Interface edits to an antibody Fv against an ImmA/IrrE family metallo-endopeptidase

The target is an ImmA/IrrE family metallo-endopeptidase from Carnobacterium maltaromaticum.

Target sequence: MTTNRSNIIKNTINNNFKKFGTYDPFLLAKNLKVRIEYCQFNGNPLGKAFCHDVFPTIMLDYSIKNDPQEFFICAHELCHILNHSHAKSLYKLNQFAKANMEIEANYFASELVIEDFKQSYNKYPDNFEEIQKNYGVPNNLIENFF

Starting Fv, numbered sequentially along each chain: VH: QVQLQESGPGLVKPSETLSLTCTVSGGNLSHGRFSWGWIRQPPGKGLEWIGSINGRGNTYYNPSLKSRVTISVDTSKNQFSLKMNSMTAADTAVYYCARAAKVRSPSLGGGTSIPIEYWGQGTLVTVSS VL: QSALTQPPSVSGAPGQRVAISCTGSSAYNLANKAVHWYQQLPRTAPKLLIYGNNKRPSGVPDRFSGSQSGTSASLVITGLQPEDEADYFCQSYDSSTRAFVFGTGTKVTVL

Predicted structure:
């Protein structure tokens, strides 16, 4: 992840907070007119972004409905809508471009988690267990937080 | 810091309606990770859940109280409220507002549970003529 | 309404171990359910002590522990201190009614 890309991601988050007063990706999606729908993907994938010009949509798997993980997955897909819509409309992507977009989407979701935790508990997380408890973030993303 | 403050009358006459308000500071009532609830405790007795409202406006009520309870939200004031009709002496209790969070429960294989993380200080409501 | 049964009281001397049981009924049991515990000091609001059967929130001493086995749950206090004198409530969530279900409460007395 480049310094330029991380600054673009942080600026997106900060600008949305100034406009809408929230880090909650479901409230952000509502304010940005992004649809959220639940689908039966049977756990694979947990979420998918459809970057339509008129009706951008986040699809979430039913297995995460009302589970803490829905925050992170929704945030991950919202990044694709906000920052990757041009690249995702291409029918052919190389594997490095796809991997970089996923790294950016995980970074975006992780930054929302950190700021949302701060707003919710008036402190930053002390350890990764607090993040796993409240957001269901997988262990392989610990480096995004610490 | 997130704080919850109950307000409302301490005395209610029998058959009248109780109206309580919880003012939330340091939080957003529309946030999808949280549920906002009312719990009561008769003097010297245990805790009874009355009902809850989530960030999307869905309400859930104790089945034994559902016919006379309404929970609502005023997002502009960051407040949520309890109305309870047809009060009787049996409804005399300390009333608490609370914030519960959806969390992972390791003992359920990563399933979801909803512990109550923050409680207001409570307000005594006495039902008396 | 469903309730979870707790002993009305338990007691112990400072430094001792006490245990509080939390059991359901034939109509509602704790199998495969998360159990939370709350401590209520005299004239105060309850506070979360244990969540998800056995996890301690930040700031709760490790002398408090929880477990769940079969259809019952238990809170254990080791090294009992005078400030542990309080009421303790278990709680679970009934997904069929979407109701929070509390235990009957246990008073812990430090002798």
């Amino acid at each position: 992840m480049t310094t330029n890309r991380s600054n673009i991601i942080k600026n997106t988050i900060n600008n949305n907070f100034k406009k809408f007063g929230t880090y909650d990706p479901f409230l952000l999606a509502k304010n940005l007119k992004v649809r959220i729908e639940y689908c039966q993907f049977n756990g694979n994938p947990l979420g998918k972004a459809f970057c339509h010009d008129v009706f951008p949509t986040i699809m979430l798997d039913y297995s995460i409905k009302n589970d803490p993980q829905e925050f992170f997955i929704c945030a991950h897909e919202l990044c694709h809508i906000l920052n990757h819509s041009h690249a995702k409309s291409l029918y052919k992507l190389n594997q490095f471009a796809k991997a970089n977009m996923e790294i950016e989407a995980n970074y975006f979701a992780s930054e929302l988690v950190i700021e949302d935790f701060k707003q919710s508990y008036n402190k930053y997380p002390d350890n990764f267990e607090e993040i796993q408890k409240n957001y269901g973030v997988p262990n392989n993303l610990i480096e995004n937080f610490f | 810091q997130v704080q919850l403050q109950e307000s409302g009358p301490g005395l209610v006459k029998p058959s009248e309606t109780l109206s309580l308000t919880c003012t939330v500071s340091g939080g957003n009532l529309s946030h999808g990770r949280f549920s906002w609830g009312w719990i009561r405790q008769p003097p010297g007795k245990g805790l009874e859940w009355i009902g809850s409202i989530n960030g999307r406006g869905n309400t859930y009520y104790n089945p034994s109280l559902k016919s006379r309870v309404t929970i609502s939200v005023d997002t502009s004031k960051n407040q949520f409220s309890l109305k309870m009709n047809s009060m009787t002496a049996a409804d005399t209790a300390v009333y608490y507002c609370a914030r519960a969070a959806k969390v992972r429960s390791p003992s359920l294989g990563g399933g979801t549970s909803i512990p109550i993380e923050y409680w207001g200080q409570g307000t005594l409501v006495t039902v008396s003529s | 309404q469903s309730a979870l049964t707790q002993p009305p009281s338990v007691s112990g001397a400072p430094g001792q171990r006490v245990a509080i049981s939390c059991t359901g009924s034939s109509a509602y049991n704790l199998a495969n359910k998360a159990v939370h515990w709350y401590q209520q000091l005299p004239r105060t609001a309850p506070k979360l002590l244990i969540y998800g059967n056995n996890k301690r929130p930040s700031g709760v001493p490790d002398r408090f522990s929880g477990s769940q086995s079969g259809t019952s749950a238990s809170l254990v206090i080791t090294g009992l201190q005078p400030e542990d004198e309080a009421d303790y409530f278990c709680q679970s969530y009934d997904s069929s009614t979407r109701a929070f279900v509390f235990g009957t409460g246990t008073k812990v007395t430090v002798l």

All structures and effects on binding are computed predictions, not measurements.

Round 1 changes VH Gly32 to Val and VH Val103 to Ile. The predicted consequence is stronger binding. Val32 keeps the backbone hydrogen bond to target Asp24 and adds packing against Asp24 and Phe26, plausibly filling space that glycine leaves empty. Ile103 only grazes target Lys133, where valine packed. Elsewhere, VH Arg56 engages target Tyr38, Asn66 and Glu70, while VH Glu117 loses its salt bridge to target Lys133. Both edits carry forward into the reference, the best design so far.

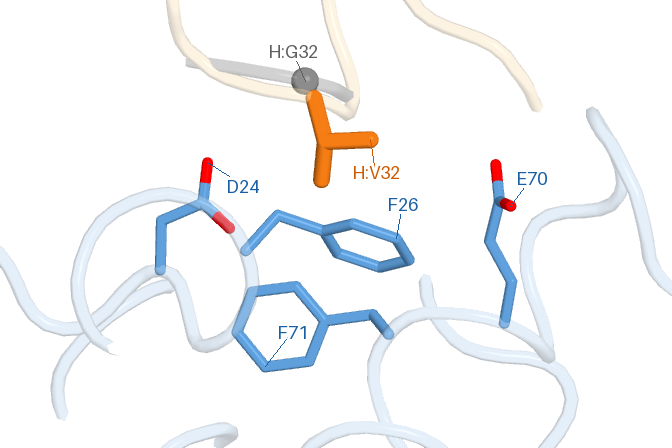
VH Gly32 to Val near target Asp24 and Phe26, with the old residue gray, the new one orange and the target blue. In every panel, a dashed line is a polar contact in that particular model; the description keeps to bonds found in a majority of the models.

Round 2 changes VH Phe34 to Asn, VH Arg104 to Leu and VL Lys55 to Arg. Given these edits, binding is expected to be greatly diminished. In the reference, Phe34 rests on target Ser120, Lys55 pairs with target Glu129, and Arg104 forms a salt bridge with target Asp67 and a hydrogen bond with Gln69. Leucine's side chain can form neither bond, but the variant has no reliable pose, so the cause is uncertain.

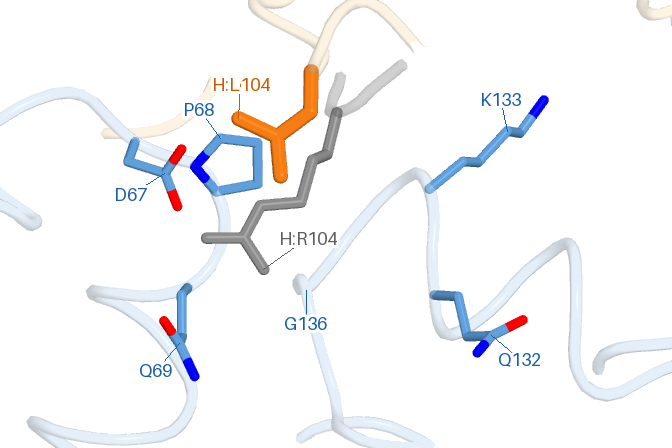
VH Arg104 to Leu, overlaid on the reference pose near target Asp67, Pro68 and Gln69.

In silico, the round 3 edits, VH Ser30 to Tyr, Arg104 to Trp and Tyr118 to Lys, should sharply lower affinity. Besides the arginine, they replace residues that pack against target Leu27 and Tyr121, respectively. Added bulk or lost aromatic packing could be responsible, though the new contacts cannot be placed with confidence.

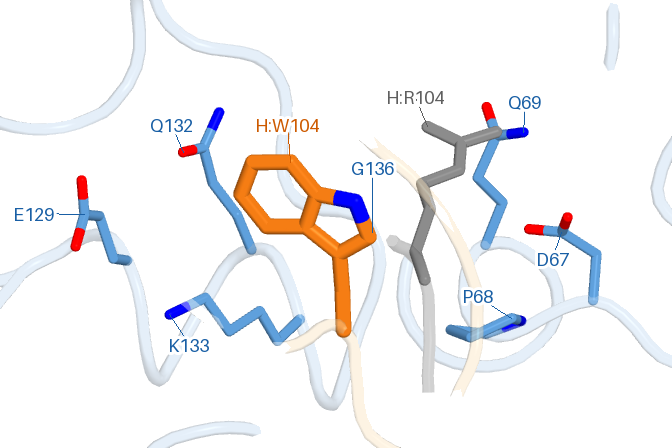
VH Arg104 to Trp near target Asp67, Pro68 and Lys133.

With VH Asn28 to Gly, Arg99 to Ser and Gly110 to Tyr, plus VL Lys55 to Glu, the round 4 design is predicted to bind far worse. No dependable pose emerges. The three original VH residues only brush the target, whereas VL Lys55 forms a salt bridge with target Glu129. Placing two acids together is a plausible cause, but that edit is not isolated.

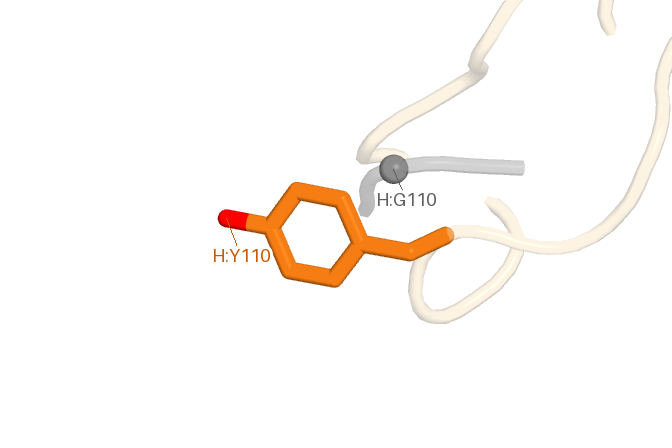
VH Gly110 to Tyr, with no target residue close enough to draw.

For round 5, VH Gly26 to Gln, VH Glu117 to Phe and VL Tyr51 to Trp, the computed result is that binding deteriorates severely. Gln26 loses glycine's faint contact with target Gln119. Phe117 still packs against target Tyr121 but cannot hydrogen bond to it, and Trp51 meets target Tyr121 and Lys123 instead of Lys133. The pose shifts, and despite some new contacts, VH His31 and Val32 lose target Phe71 and Asp24, respectively, which may explain the decline.

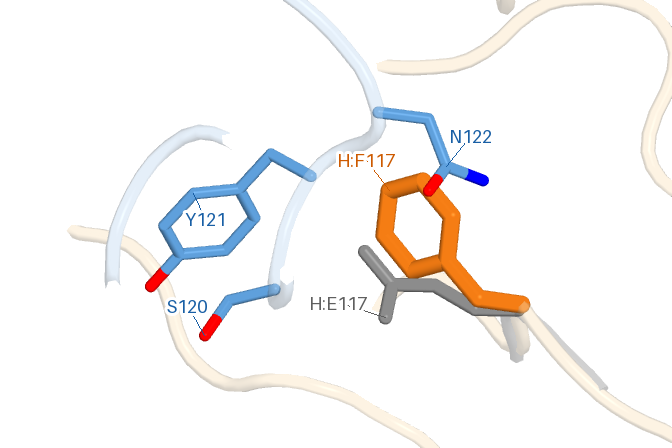
VH Glu117 to Phe near target Tyr121, with the reference binder overlaid on the new pose.

In round 6, the model suggests that VH Arg33 to Leu, Phe34 to Glu and Arg56 to Lys leave affinity far lower than before. Arg33 ordinarily packs against target Phe71 and Tyr135, pairs with Asp116, and hydrogen bonds to Ser120 and Tyr135. Phe34 contacts target Ser120, and Arg56 pairs with target Glu70. Removing a positive charge and adding a negative one probably suits this acidic region poorly, although no trustworthy pose confirms it.

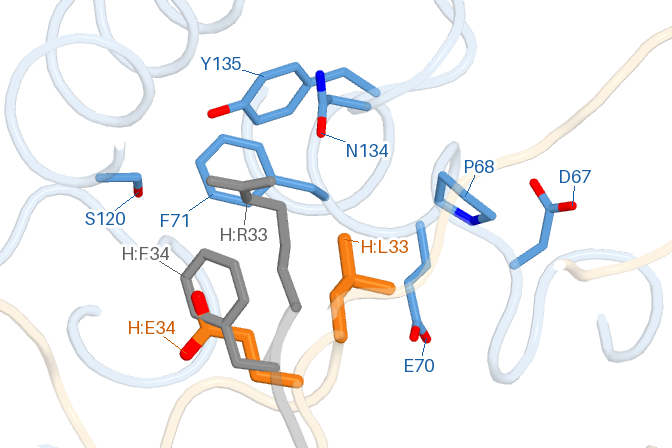
VH Arg33 to Leu and Phe34 to Glu, overlaid on the reference pose near target Phe71, Ser120 and Tyr135.

Round 7 combines VH Arg33 to Leu with Arg104 to Gly. The predicted consequence is much weaker binding. Neither replacement can supply the salt bridges to target Asp116 and Asp67, and glycine may also loosen CDR-H3. The modelled complex is too uncertain to show what remains.

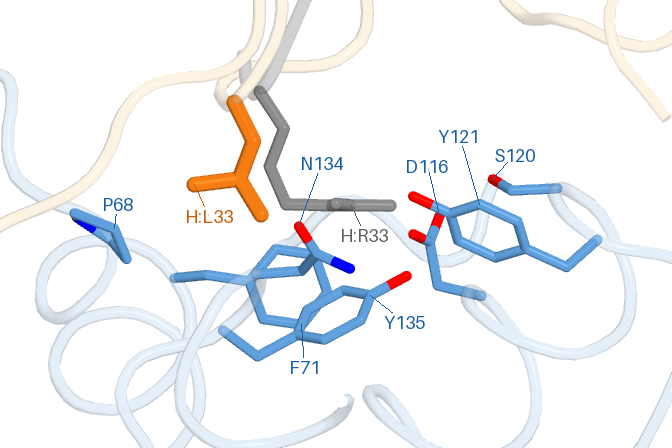
VH Arg33 to Leu near target Phe71, Asp116 and Tyr135.

Given VH Arg33 to Leu and Arg104 to Ser in round 8, the model expects greatly diminished binding. Leu33 retains packing against target Phe71 and Tyr135 but loses all of arginine's polar contacts. Ser104 keeps only the backbone hydrogen bond to target Lys133. Hydrophobic packing and a backbone bond appear insufficient at these two positions together.

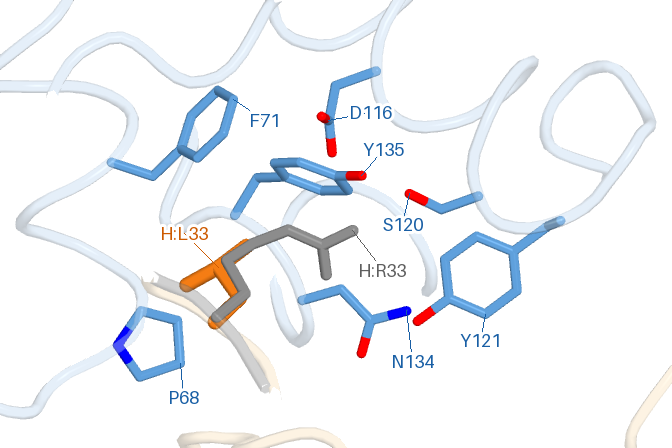
VH Arg33 to Leu among target Phe71, Asp116, Ser120 and Tyr135.

Round 9 changes VH Ser30 to Glu, VH Arg104 to Tyr, VL Tyr51 to Trp and VL Pro57 to Gln. In silico, these edits should raise affinity. Glu30 trades packing against target Leu27 for a salt bridge with target Lys30. Tyr104 gives up the salt bridge to target Asp67 but retains Pro68 packing and the backbone bond to Lys133, so a positive charge here seems dispensable. Trp51 lies against target Lys133 without tyrosine's hydrogen bond, and VL position 57 has no stable contact before or after. Credit cannot be divided, and all four edits enter the reference.

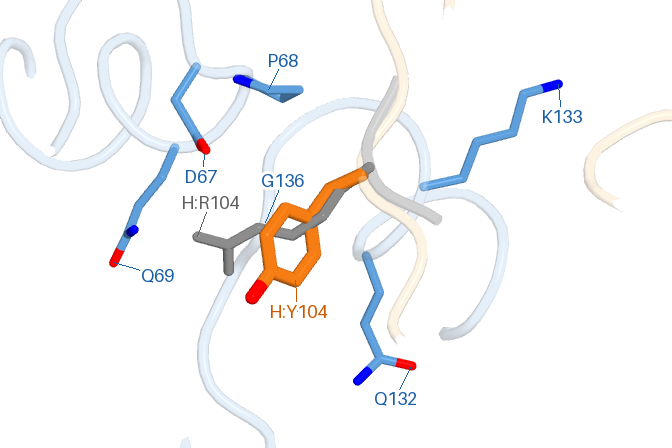
VH Arg104 to Tyr near target Asp67, Pro68 and Lys133.

With VH Lys102 to Tyr and Thr112 to Ile in place, the round 10 design is predicted to bind worse. Lys102 hydrogen bonds to the backbone of target Asn66 and packs against Asn66 and Pro68, whereas tyrosine only skims the surface. Ile112 adds target Asp67 to the existing Pro68 contact, and VH Tyr104 gains hydrogen bonds. These gains apparently do not offset the loss of lysine's contacts.

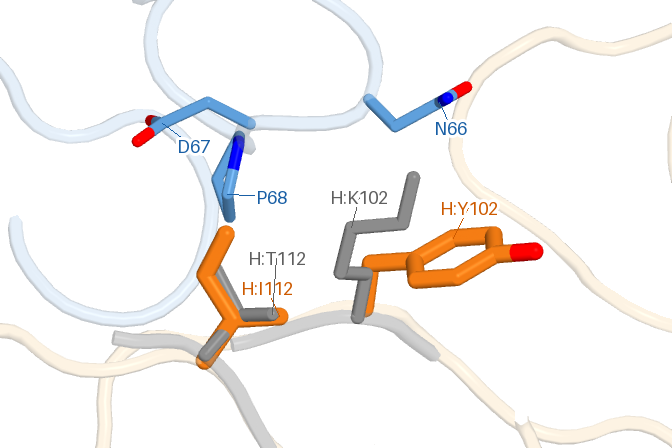
VH Lys102 to Tyr and Thr112 to Ile beside target Asn66, Asp67 and Pro68.

For round 11, VH Asn28 to Leu, Ser105 to Val and Pro115 to Leu, the computed result is that binding improves. Direct contacts explain little. Leu28 extends a light contact with target Leu27 to Gly21 and Thr22, Leu115 newly grazes target Lys133, and position 105 still has no stable partner. The benefit may be indirect, since VH Arg33 gains a hydrogen bond to target Tyr121 and VH Tyr104 gains contacts with target Gln69 and Gly136. All three edits join the reference.

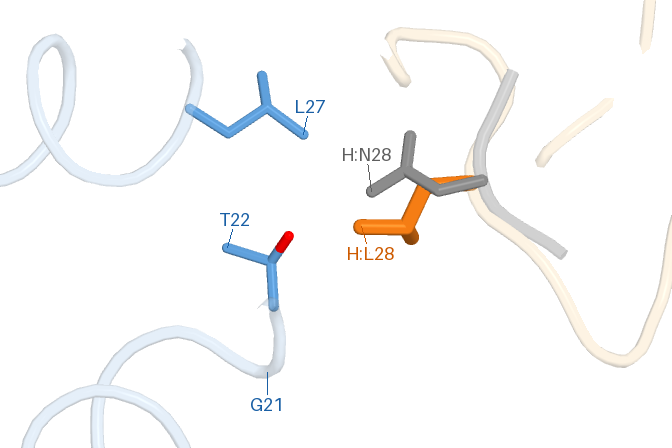
VH Asn28 to Leu near target Gly21, Thr22 and Leu27.

In round 12, the model suggests that VH Glu30 to Leu, His31 to Pro and Arg33 to Lys leave affinity much lower. Glu30 packs against target Leu27 in the current reference, but leucine finds no lasting contact. Pro31 loses histidine's packing against target Asp24 and Phe71 and its hydrogen bond to Asp116. Lys33 preserves the salt bridge to target Asp116 but loses Phe71 and Tyr121. VH Val32 also loses its backbone bond, suggesting a wider disturbance of CDR-H1.

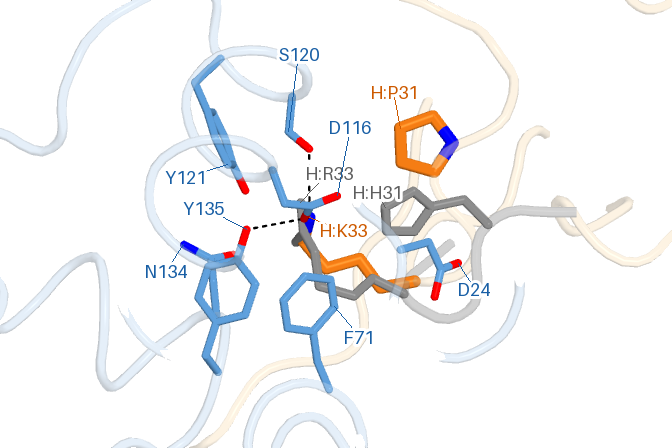
VH Arg33 to Lys and His31 to Pro near target Asp24, Phe71 and Asp116.

Round 13 changes VH Arg56 to Lys and Arg99 to Ser. The predicted consequence is roughly preserved binding, and the reference stands. Lys56 keeps the hydrogen bond to target Asn66 but loses Tyr38 and the Glu70 salt bridge, while Ser99 gives up marginal contacts with target Ser120 and Tyr121. Neither arginine seems essential, which points toward the other edits in rounds 4 and 6.

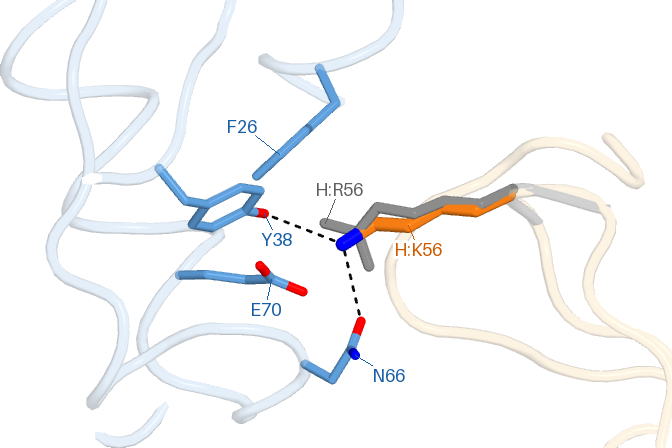
VH Arg56 to Lys near target Tyr38, Asn66 and Glu70.

Round 14 changes VH Val32 to Arg, Arg56 to Phe and Lys102 to Tyr, along with VL Trp51 to Tyr. Given these edits, binding is expected to be greatly diminished. Arg32 takes over the bonds to target Tyr38 and Glu70, which Phe56 scarcely reaches. Tyr102 retains only target Pro68, and Tyr51 still packs against target Lys133. VH positions 56 and 102 both lose their hydrogen bonds to target Asn66, and VH His31 loses target Phe71, which together may outweigh the new contacts.

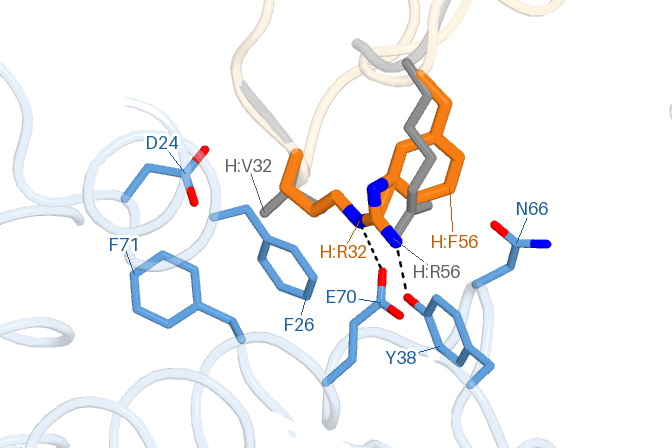
VH Val32 to Arg and Arg56 to Phe near target Phe26, Tyr38, Asn66 and Glu70.

In silico, the round 15 edits, VH His31 to Tyr, Lys102 to Thr and Pro106 to Asn, should lower affinity by a large margin. Tyr31 contacts target Leu27 and Gln119 instead of Asp24, Phe71 and Asp116, perhaps because its larger ring does not fit histidine's site. The shorter Thr102 keeps target Pro68 but loses Asn66. Asn106 merely exchanges a glancing contact with target Glu129 for one with Gln132.

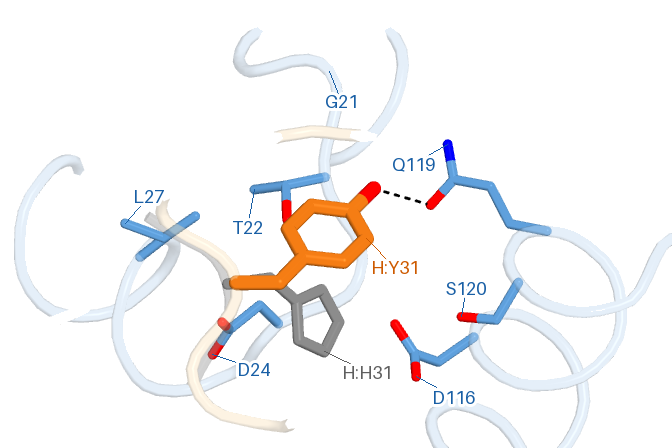
VH His31 to Tyr near target Asp24, Leu27, Asp116 and Gln119.

The best design overall is the round 11 reference, which has a confidently modelled interface and is predicted to bind far better than the start. It carries VH Leu28, Glu30, Val32, Ile103, Tyr104, Val105 and Leu115, with VL Trp51 and Gln57.

Final sequence: VH: QVQLQESGPGLVKPSETLSLTCTVSGGLLEHVRFSWGWIRQPPGKGLEWIGSINGRGNTYYNPSLKSRVTISVDTSKNQFSLKMNSMTAADTAVYYCARAAKIYVPSLGGGTSILIEYWGQGTLVTVSS VL: QSALTQPPSVSGAPGQRVAISCTGSSAYNLANKAVHWYQQLPRTAPKLLIWGNNKRQSGVPDRFSGSQSGTSASLVITGLQPEDEADYFCQSYDSSTRAFVFGTGTKVTVL

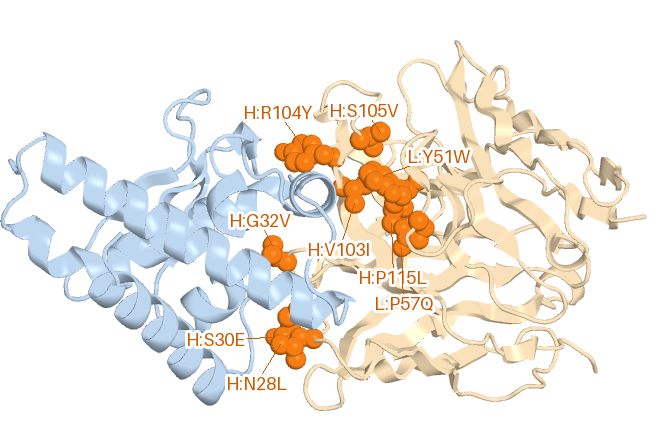
The whole final complex, with the target pale blue, the binder pale orange and side chains that differ from the start as orange spheres.

The predictions favor an interface carried mainly by CDR-H1 and CDR-H3, although edits always come in groups and individual preferences are inferred. In CDR-H1, they favor VH His31 between target Asp24, Phe71 and Asp116, a small hydrophobic residue at VH 32 against target Phe26, and VH Arg33, which combines packing against aromatic rings with a salt bridge to target Asp116. In CDR-H3, they favor a long hydrogen bond donor, VH Lys102, at target Asn66, an aliphatic residue at VH 103 against target Lys133, and Tyr or Arg at VH 104 to cover target Pro68 while bonding to Asp67 and Gln69.

Around this core, the favored design keeps VH Glu117 hydrogen bonded to target Tyr121, an aromatic residue at VL 51 against target Lys133, and VL Lys55 paired with target Glu129. VH 56 appears to tolerate Lys, and VH 99 Ser. The predictions argue against replacing VH His31, Arg33 or Lys102, placing a small or purely aliphatic residue at VH 104, and introducing acids beside the target's acidic patches.